Designing a small binder for a Lysobacter NTF2 family protein

A strand edge offers backbone groups that need hydrogen-bond partners, while the side chains around it mix oily surface with charge. That is the problem posed by this site on a nuclear transport factor 2 family protein from Lysobacter, where strands, a loop and helices lie side by side. Every structure and effect on binding here is computed from a prediction of the interface, not measured.

Target sequence: MKKQTEMLMNELLGFAEKMLGEHGEFHPFGGYLKPSGAVVHVGVQSNRESETAQQKIDVMVESFKQLAAQKKAIAFGVVADVKLPQADGGKGDAIKFLLEHQGGYCAEVFFRYEVDDGDVEITDTIAQQGEPLFFTTTH

Starting 66-residue binder: MKVERYDGLILIEVIIGNETYYIWVPEYNDENREIEYVIIDEDEGKEYLFIIKWDGDDIIVSYKEL

Backbone model:
Amino acid sequence: MKKQTEMLMNELLGFAEKMLGEHGEFHPFGGYLKPSGAVVHVGVQSNRESETAQQKIDVMVESFKQLAAQKKAIAFGVVADVKLPQADGGKGDAIKFLLEHQGGYCAEVFFRYEVDDGDVEITDTIAQQGEPLFFTTTH
Amino acid sequence: MKVERYDGLILIEVIIGNETYYIWVPEYNDENREIEYVIIDEDEGKEYLFIIKWDGDDIIVSYKEL
């Protein structure tokens, strides 16, 4: 379970790093593992100028809930570009993952990063307990 | 279909009806690869599965509505 979820995370992390290197930013995106273990990438597209990052995340979450209910996915990842508090009281850039596996693994993972001349460097990794969103435990 | 190449990334533009879909994928340089990419079109209330295949330097894209 954890190994599969980390494979998914690493695939999505690689894409986030490339987008940051090329554009300096990325809009929320995601992916899932099919029962076969194959990765499917997921993006949200809207012509609305006022759509927020959280609104894009909410759209993916609803789609992923349906995929889980239909047993079309065994693990999910949602990826966002965020700001995190630092020990010095300021805020820094991080890539945030919401990760959930059907076997019960559920995590939030943050990769602090810096971009220097198109190169992305991961400077810290923070992992913590996540809240289940996609795989229900009740039925 | 329109393909633009960047350092390490490829932008694929696909027109379906009146809508243009923008797909960013990594550039793979030494193997045939296949990527499955779902776009959730919030405005149309549709989801499309794109299958993106590398055949040497060529990129072949197919799609279906989910």
């Amino acid at each position: 379970m954890k190994k599969q979820t980390e494979m998914l995370m690493n695939e999505l992390l690689g894409f986030a790093e490339k987008m940051l290197g090329e554009h300096g930013e990325f809009h929320p995106f995601g992916g899932y593992l099919k029962p076969s273990g194959a990765v499917v990438h997921v993006g949200v597209q809207s012509n609305r100028e006022s759509e927020t990052a959280q609104q894009k995340i909410d759209v993916m979450v609803e789609s992923f809930k349906q995929l889980a209910a239909q047993k079309k996915a065994i693990a999910f990842g949602v990826v966002a570009d965020v700001k995190l508090p630092q020990a010095d009281g300021g805020k820094g850039d991080a890539i945030k993952f919401l990760l959930e596996h059907q076997g019960g693994y559920c995590a939030e993972v943050f990769f602090r990063y810096e971009v220097d001349d198109g190169d992305v460097e991961i400077t810290d990794t923070i992992a913590q307990q996540g809240e289940p969103l996609f795989f229900t435990t009740t039925h | 279909m329109k393909v633009e190449r960047y350092d390490g990334l490829i932008l694929i533009e696909v027109i379906i009806g009146n809508e243009t879909y923008y797909i960013w994928v990594p550039e793979y340089n030494d193997e045939n690869r296949e990527i499955e990419y779902v776009i959730i079109d919030e405005d149309e209330g549709k989801e499309y599965l794109f299958i993106i295949k590398w055949d040497g330097d060529d990129i072949i894209v197919s799609y279906k509505e989910l």

The binder's fourth strand pairs with target residues His41 to Gln45, and its Leu9 and Trp24 rest on the helix bearing target Phe15 and Met19. All mutations are in the binder, each set made on the best design so far.

Binder Val25 grazes target Phe15, and Pro26 rests on target Phe15 and Lys18. Do V25L and P26E weaken the interaction? No, it is predicted to tighten, and both are kept. The new side chains touch much the same residues, so contacts do not explain the gain, though glutamate may suit the nearby positive lysine.

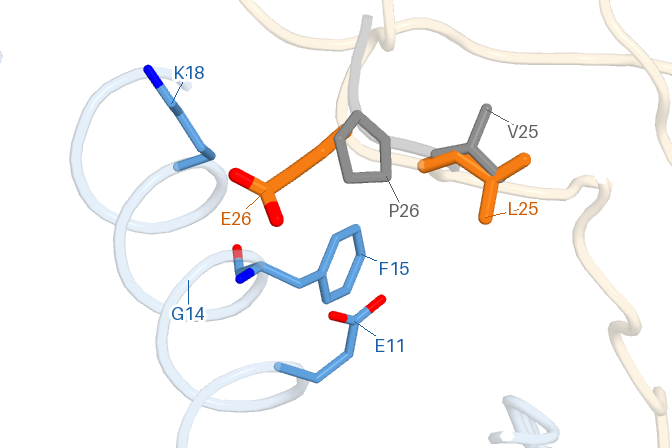
P26E and V25L beside target Phe15 and Lys18, with old side chains gray, new ones orange and target residues blue. Throughout, dashed lines are the polar contacts of just the one model drawn; the text goes by what most predictions agree on, which may be fewer bonds.

Binder Val38 pairs with the target backbone, Ile39 brushes target Gly43, and Glu42 forms a salt bridge with target Arg48 but lies near target Glu51. Might the V38I, I39L, E42S mutant bind more poorly? No; it is expected to bind better, and all three carry forward. Ile38 packs against target Tyr32 and Val40, Leu39 meets Gly43, and Ser42 hydrogen-bonds to Glu51. Fuller packing and relief of charge repulsion could both contribute.

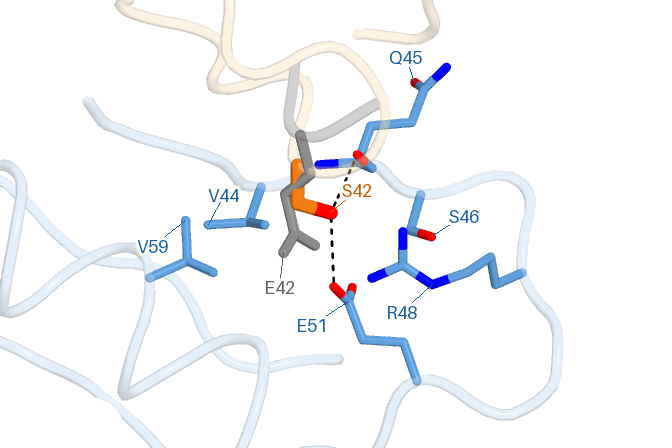
E42S among target Gln45, Arg48, Glu51 and Val59.

Binder Glu19 and Glu47 hydrogen-bond to target Asn47 and Ser63 respectively, while Asn32 has no steady partner. Would a mutant with E19V, N32E and E47A bind better or worse? Neither, the prediction is about the same, and it is set aside. Both hydrogen bonds vanish, suggesting they are dispensable, perhaps because water can replace them.

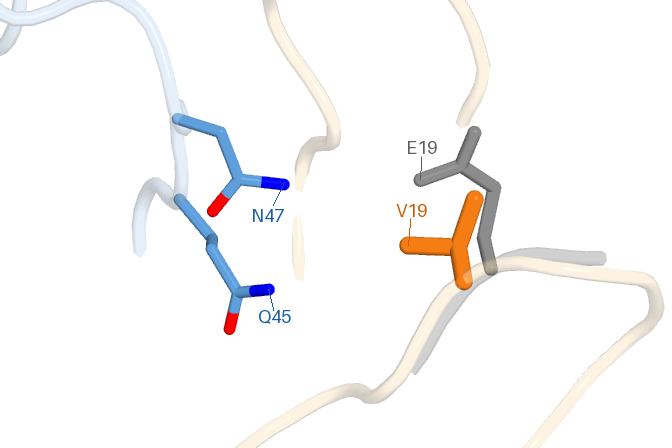
E19V near target Gln45 and Asn47.

Binder Gly8 skims target Lys18, and Ser42 bonds to target Gln45 and Glu51. With G8D and S42T, which way would binding move? Probably nowhere; the prediction stays flat, and neither is kept. Asp8 leans on Lys18, and Thr42 preserves serine's hydrogen bonds, so either small hydroxyl side chain seems to fit.

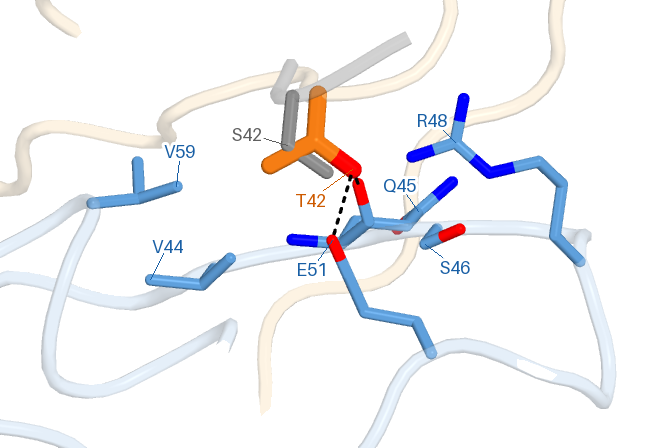
S42T beside target Gln45, Glu51 and Val59.

Binder Tyr28 just reaches target Glu11, while Glu4, Leu49 and Ile59 make no lasting target contact. Do E4K, Y28K, L49Y and I59V weaken the interaction? No, the modelled interaction tightens, and all four stay. Lys28 forms a salt bridge with Glu11, a plausible cause, although the other three could act through the binder's fold.

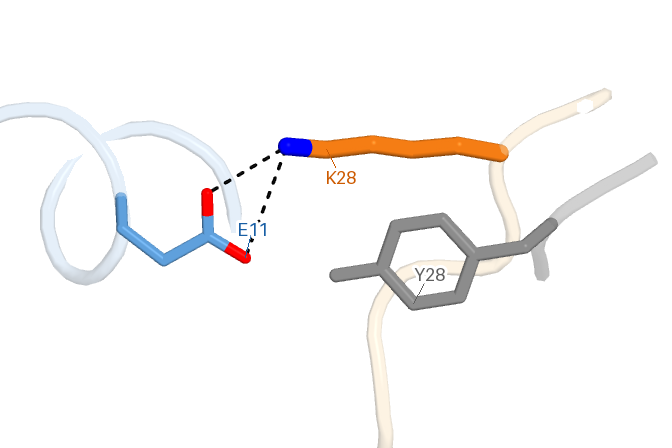
Y28K next to target Glu11.

Binder Ile35 lies against target His41, and Leu39 against target Gly43 and Val44. Might I35R with L39A give poorer binding? Yes, poorer binding is expected, and the pair is dropped. Arg35 finds no steady partner and Ala39 hardly reaches Gly43, so the paired strands probably lose useful nonpolar cover.

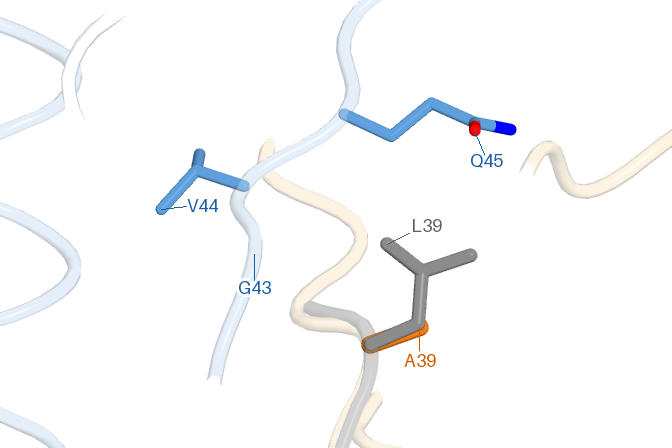
L39A opposite target Gly43, Val44 and Gln45.

Binder Leu25 lightly touches target Phe15 and His41, and Ile38 packs on target Tyr32 and Val40. Does the L25K, I38E mutant bind better or worse? Far worse, by prediction, and it is discarded. No reliable bound arrangement emerges. Charges replacing two oily side chains may upset the interface or the binder's own sheet.

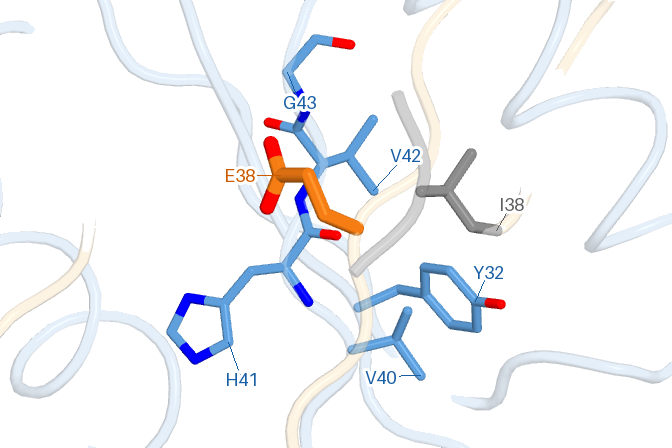
I38E overlaid on the earlier pose, near target Tyr32 and Val40.

Binder Ile15 has no steady target contact, Tyr37 rests on target His41 and Gly43, and Leu25 and Ile38 sit as before. Where would I15E, L25V, Y37F and I38E take binding? Sharply downward, most likely, so none is kept. Again the complex cannot be placed with confidence. The shared I38E is a suspect, but it is never tested alone.

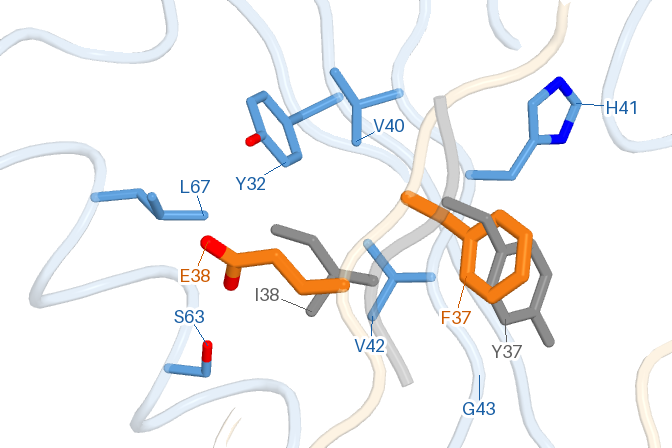
I38E and Y37F overlaid on the earlier pose, near target Tyr32, Val40 and His41.

Binder Glu36 makes a salt bridge with target Lys34, and neighboring Tyr37 covers target His41. Do E36R and Y37F weaken the interaction? Yes, severely in the prediction, and both are rejected. Phe37 retains tyrosine's packing, whereas Arg36 puts a positive charge beside Lys34. Turning attraction into repulsion is the likelier explanation.

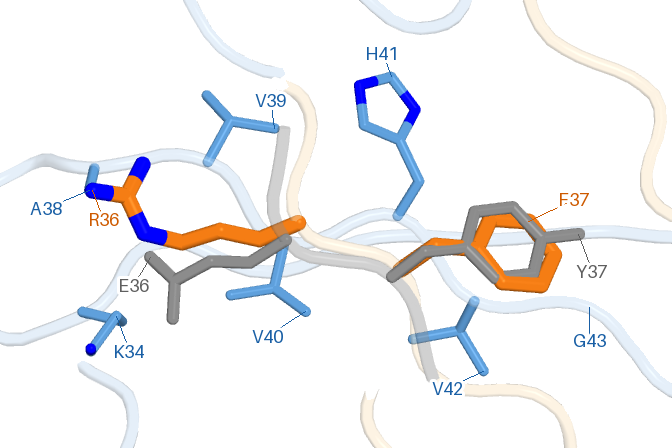
E36R and Y37F beside target Lys34, Val40 and His41.

Binder Gly8 sits at the fringe by target Lys18, and Ile38 against target Tyr32 and Val40. Might the G8W, I38K mutant bind more poorly? Yes, it is expected to, and it goes no further. Trp8 packs on Lys18. Lys38 keeps the backbone pairing and hydrogen-bonds to target Ser63, but leaves the oily patch, which probably costs more than the new bond supplies.

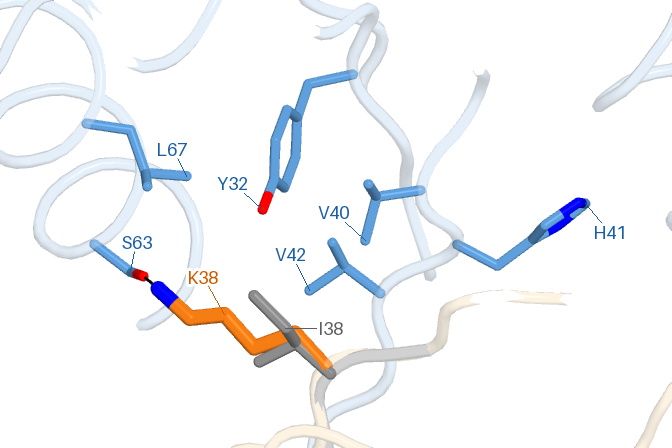
I38K among target Tyr32, Val40 and Ser63.

Binder Tyr22 bonds through its backbone to target Gln45, and Glu26 lies on target Gly14, Phe15 and Lys18. Leu39 covers target Gly43 and Val44, while Asp43 bonds to target Ser46, Asn47 and Arg48. Are Y22E, E26M, L39A and D43L together better or worse for binding? Worse; predicted binding drops, and they are left behind. Met26 keeps its neighbors, but Glu22 shifts to Asn47, Ala39 loses packing and Leu43 cannot make aspartate's bonds. Binder Ser42 also releases Gln45, suggesting this end of the interface frays.

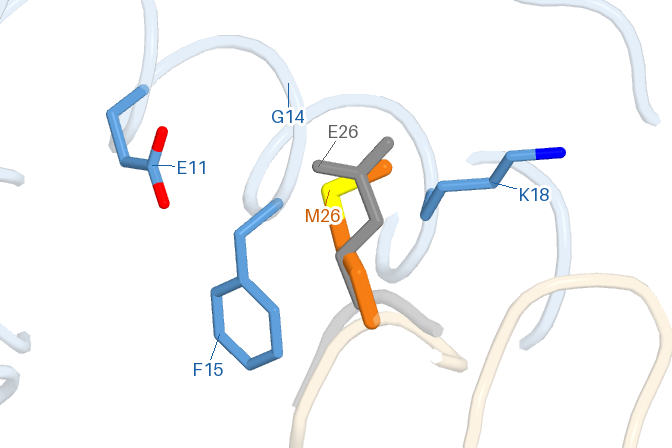
E26M beside target Gly14, Phe15 and Lys18.

Binder Trp24 spans target Phe15, Met19 and His23, with Glu26 farther along that helix. Which way would W24Y and E26V move binding? Downward, most likely, and neither is adopted. Tyr24 reaches the same three residues, and Val26 loses target Gly14. A smaller ring or the missing negative charge near target Lys18 could be responsible.

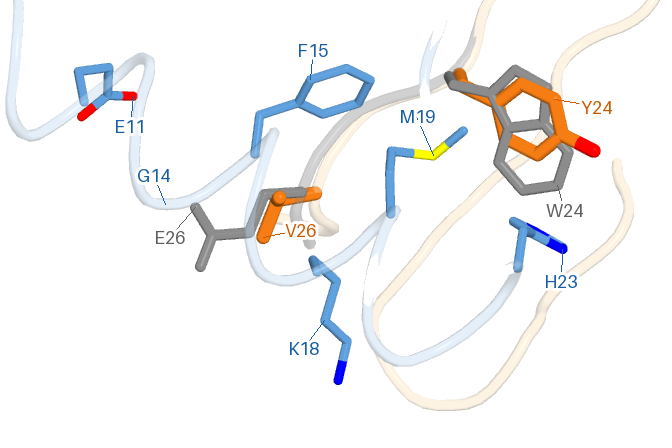
W24Y and E26V along target Phe15, Lys18, Met19 and His23.

Binder Tyr21 grazes target Gln45, and Leu25 target Phe15. Leu39 lies on the target strand, and Ile40 nestles among target Val42, Val44 and Val59. Do Y21F, L25F, L39F and I40Y weaken the interaction? Yes, the computed loss is large, and all are dropped. No convincing pose remains to inspect, but three added rings may crowd the closely fitted strands.

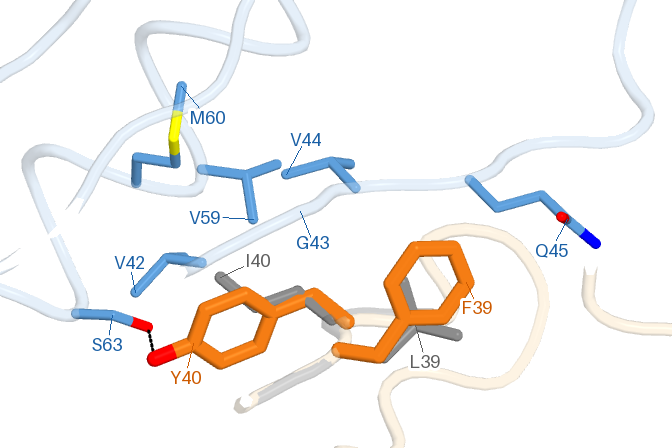
I40Y and L39F near target Val42, Gly43, Val44 and Val59.

Binder Leu9 packs on target Phe15, Lys18, Met19 and Glu22, Lys28 pairs with target Glu11, and Asp43 grips the target loop. Might L9A, K28R and D43V make binding poorer? Yes, much poorer binding is expected, so they are not retained. Arg28 preserves the salt bridge, but Ala9 reaches only Lys18, and Val43 merely leans on target Ser46. Two anchors appear to loosen at once.

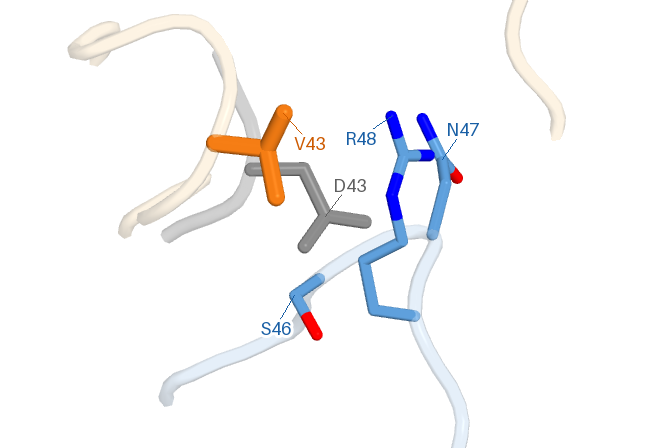
D43V beside target Ser46, Asn47 and Arg48.

Binder Glu19 bonds to target Asn47 and Tyr22 to target Gln45, while Glu26 lies on the helix and Ile40 among the target valines. Does the E19L, Y22A, E26D, I40L mutant bind better or worse? Worse, the prediction says, and it is passed over. Leu19 loses its hydrogen bond and Ala22 keeps its backbone bond. Asp26 gains a salt bridge to target Lys18, and Leu40 extends to target Met60 and Ser63. These contacts offer no clear reason for the decline.

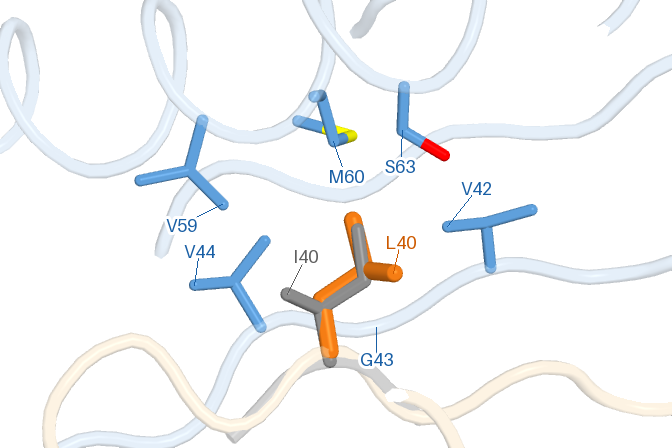
I40L among target Val42, Val44, Val59, Met60 and Ser63.

Binder Glu26 touches target Phe15, Glu36 pairs with target Lys34, and Tyr37 and Ile38 line the target strand. With E26H, E36W, Y37L and I38L, where would binding go? Steeply downward, most likely, and the set is rejected. The modelled binder shifts: Trp36 pairs with target Gln45 instead of His41, Leu37 meets target Val44, and His26 moves to target Glu62. The original side chains probably help hold the strands in register.

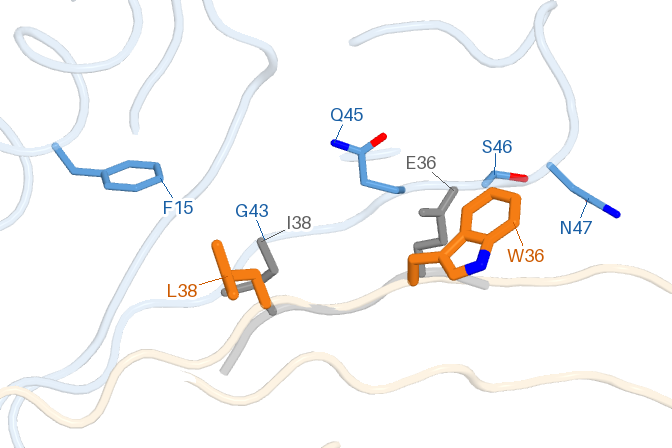
I38L and E36W near target Gly43 and Gln45, with the old binder overlaid on the mutant's pose.

Binder Tyr37 covers target His41 and Gly43, and Ser42 bonds to target Gln45 and Glu51. Do Y37L and S42Y weaken the interaction? Yes, it is predicted to weaken, and neither stays. Leu37 keeps only His41. Tyr42 still bonds to Glu51 and adds packing, but binder Asp43 loses its hydrogen bond to target Ser46, hinting that bulk disturbs this loop.

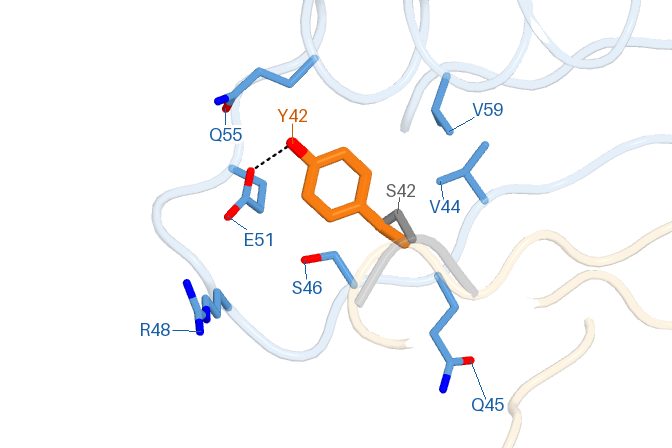
S42Y among target Ser46, Glu51, Gln55 and Val59.

Binder Asp7 brushes target Lys18, Leu9 sits on target Phe15 and Met19, Tyr22 bonds to target Gln45, and Asp41 grazes it. Might D7G, L9R, Y22K and D41S give poorer binding? Yes, far poorer binding is expected, and they are discarded. Gly7 loses contact, while Lys22 and Ser41 change little at the interface. Arg9 bonds to target Glu22 and His23 but abandons Phe15, so polar bonds seem a poor trade for leucine's packing.

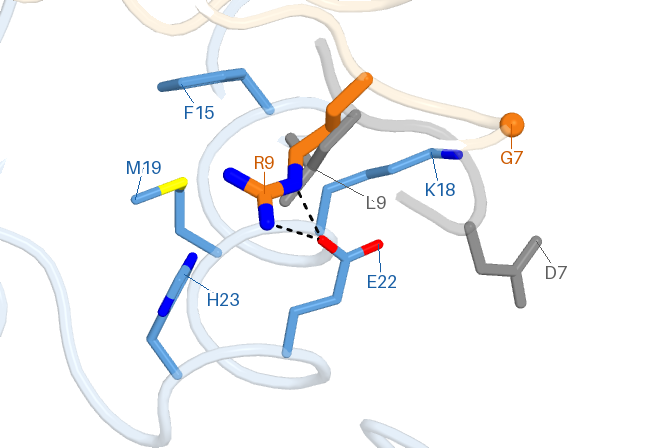
L9R and D7G beside target Phe15, Lys18, Glu22 and His23.

The best design overall carries E4K, V25L, P26E, Y28K, V38I, I39L, E42S, L49Y and I59V. It has a confidently modelled interface and is predicted to bind far better than the starting design.

Final sequence: MKVKRYDGLILIEVIIGNETYYIWLEEKNDENREIEYILIDSDEGKEYYFIIKWDGDDVIVSYKEL

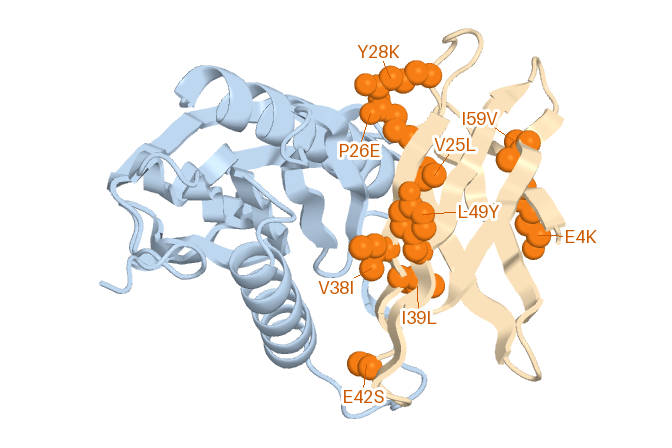
The final complex, with the target pale blue, the binder pale orange and side chains changed from the start as orange spheres.

The predictions favor a binder strand that pairs with target His41, Gly43 and Gln45 and carries medium-sized nonpolar side chains: binder Ile38 against target Tyr32 and Val40, Leu39 over target Gly43, and Ile40 among the target valines. On the helix, they favor binder Leu9 and Trp24 covering target Phe15 and Met19.

Around that core, they favor complementary partners: binder Glu36 for target Lys34, Lys28 for target Glu11, Asp43 for the loop at target Arg48, and serine or threonine at binder position 42 for target Glu51. Since the mutations come in groups, each preference is an inference. The predictions argue against charge at binder positions 9 and 38, a positive residue at 36, alanine at 9 or 39, nonpolar replacements at 43, and added rings at 39, 40 or 42.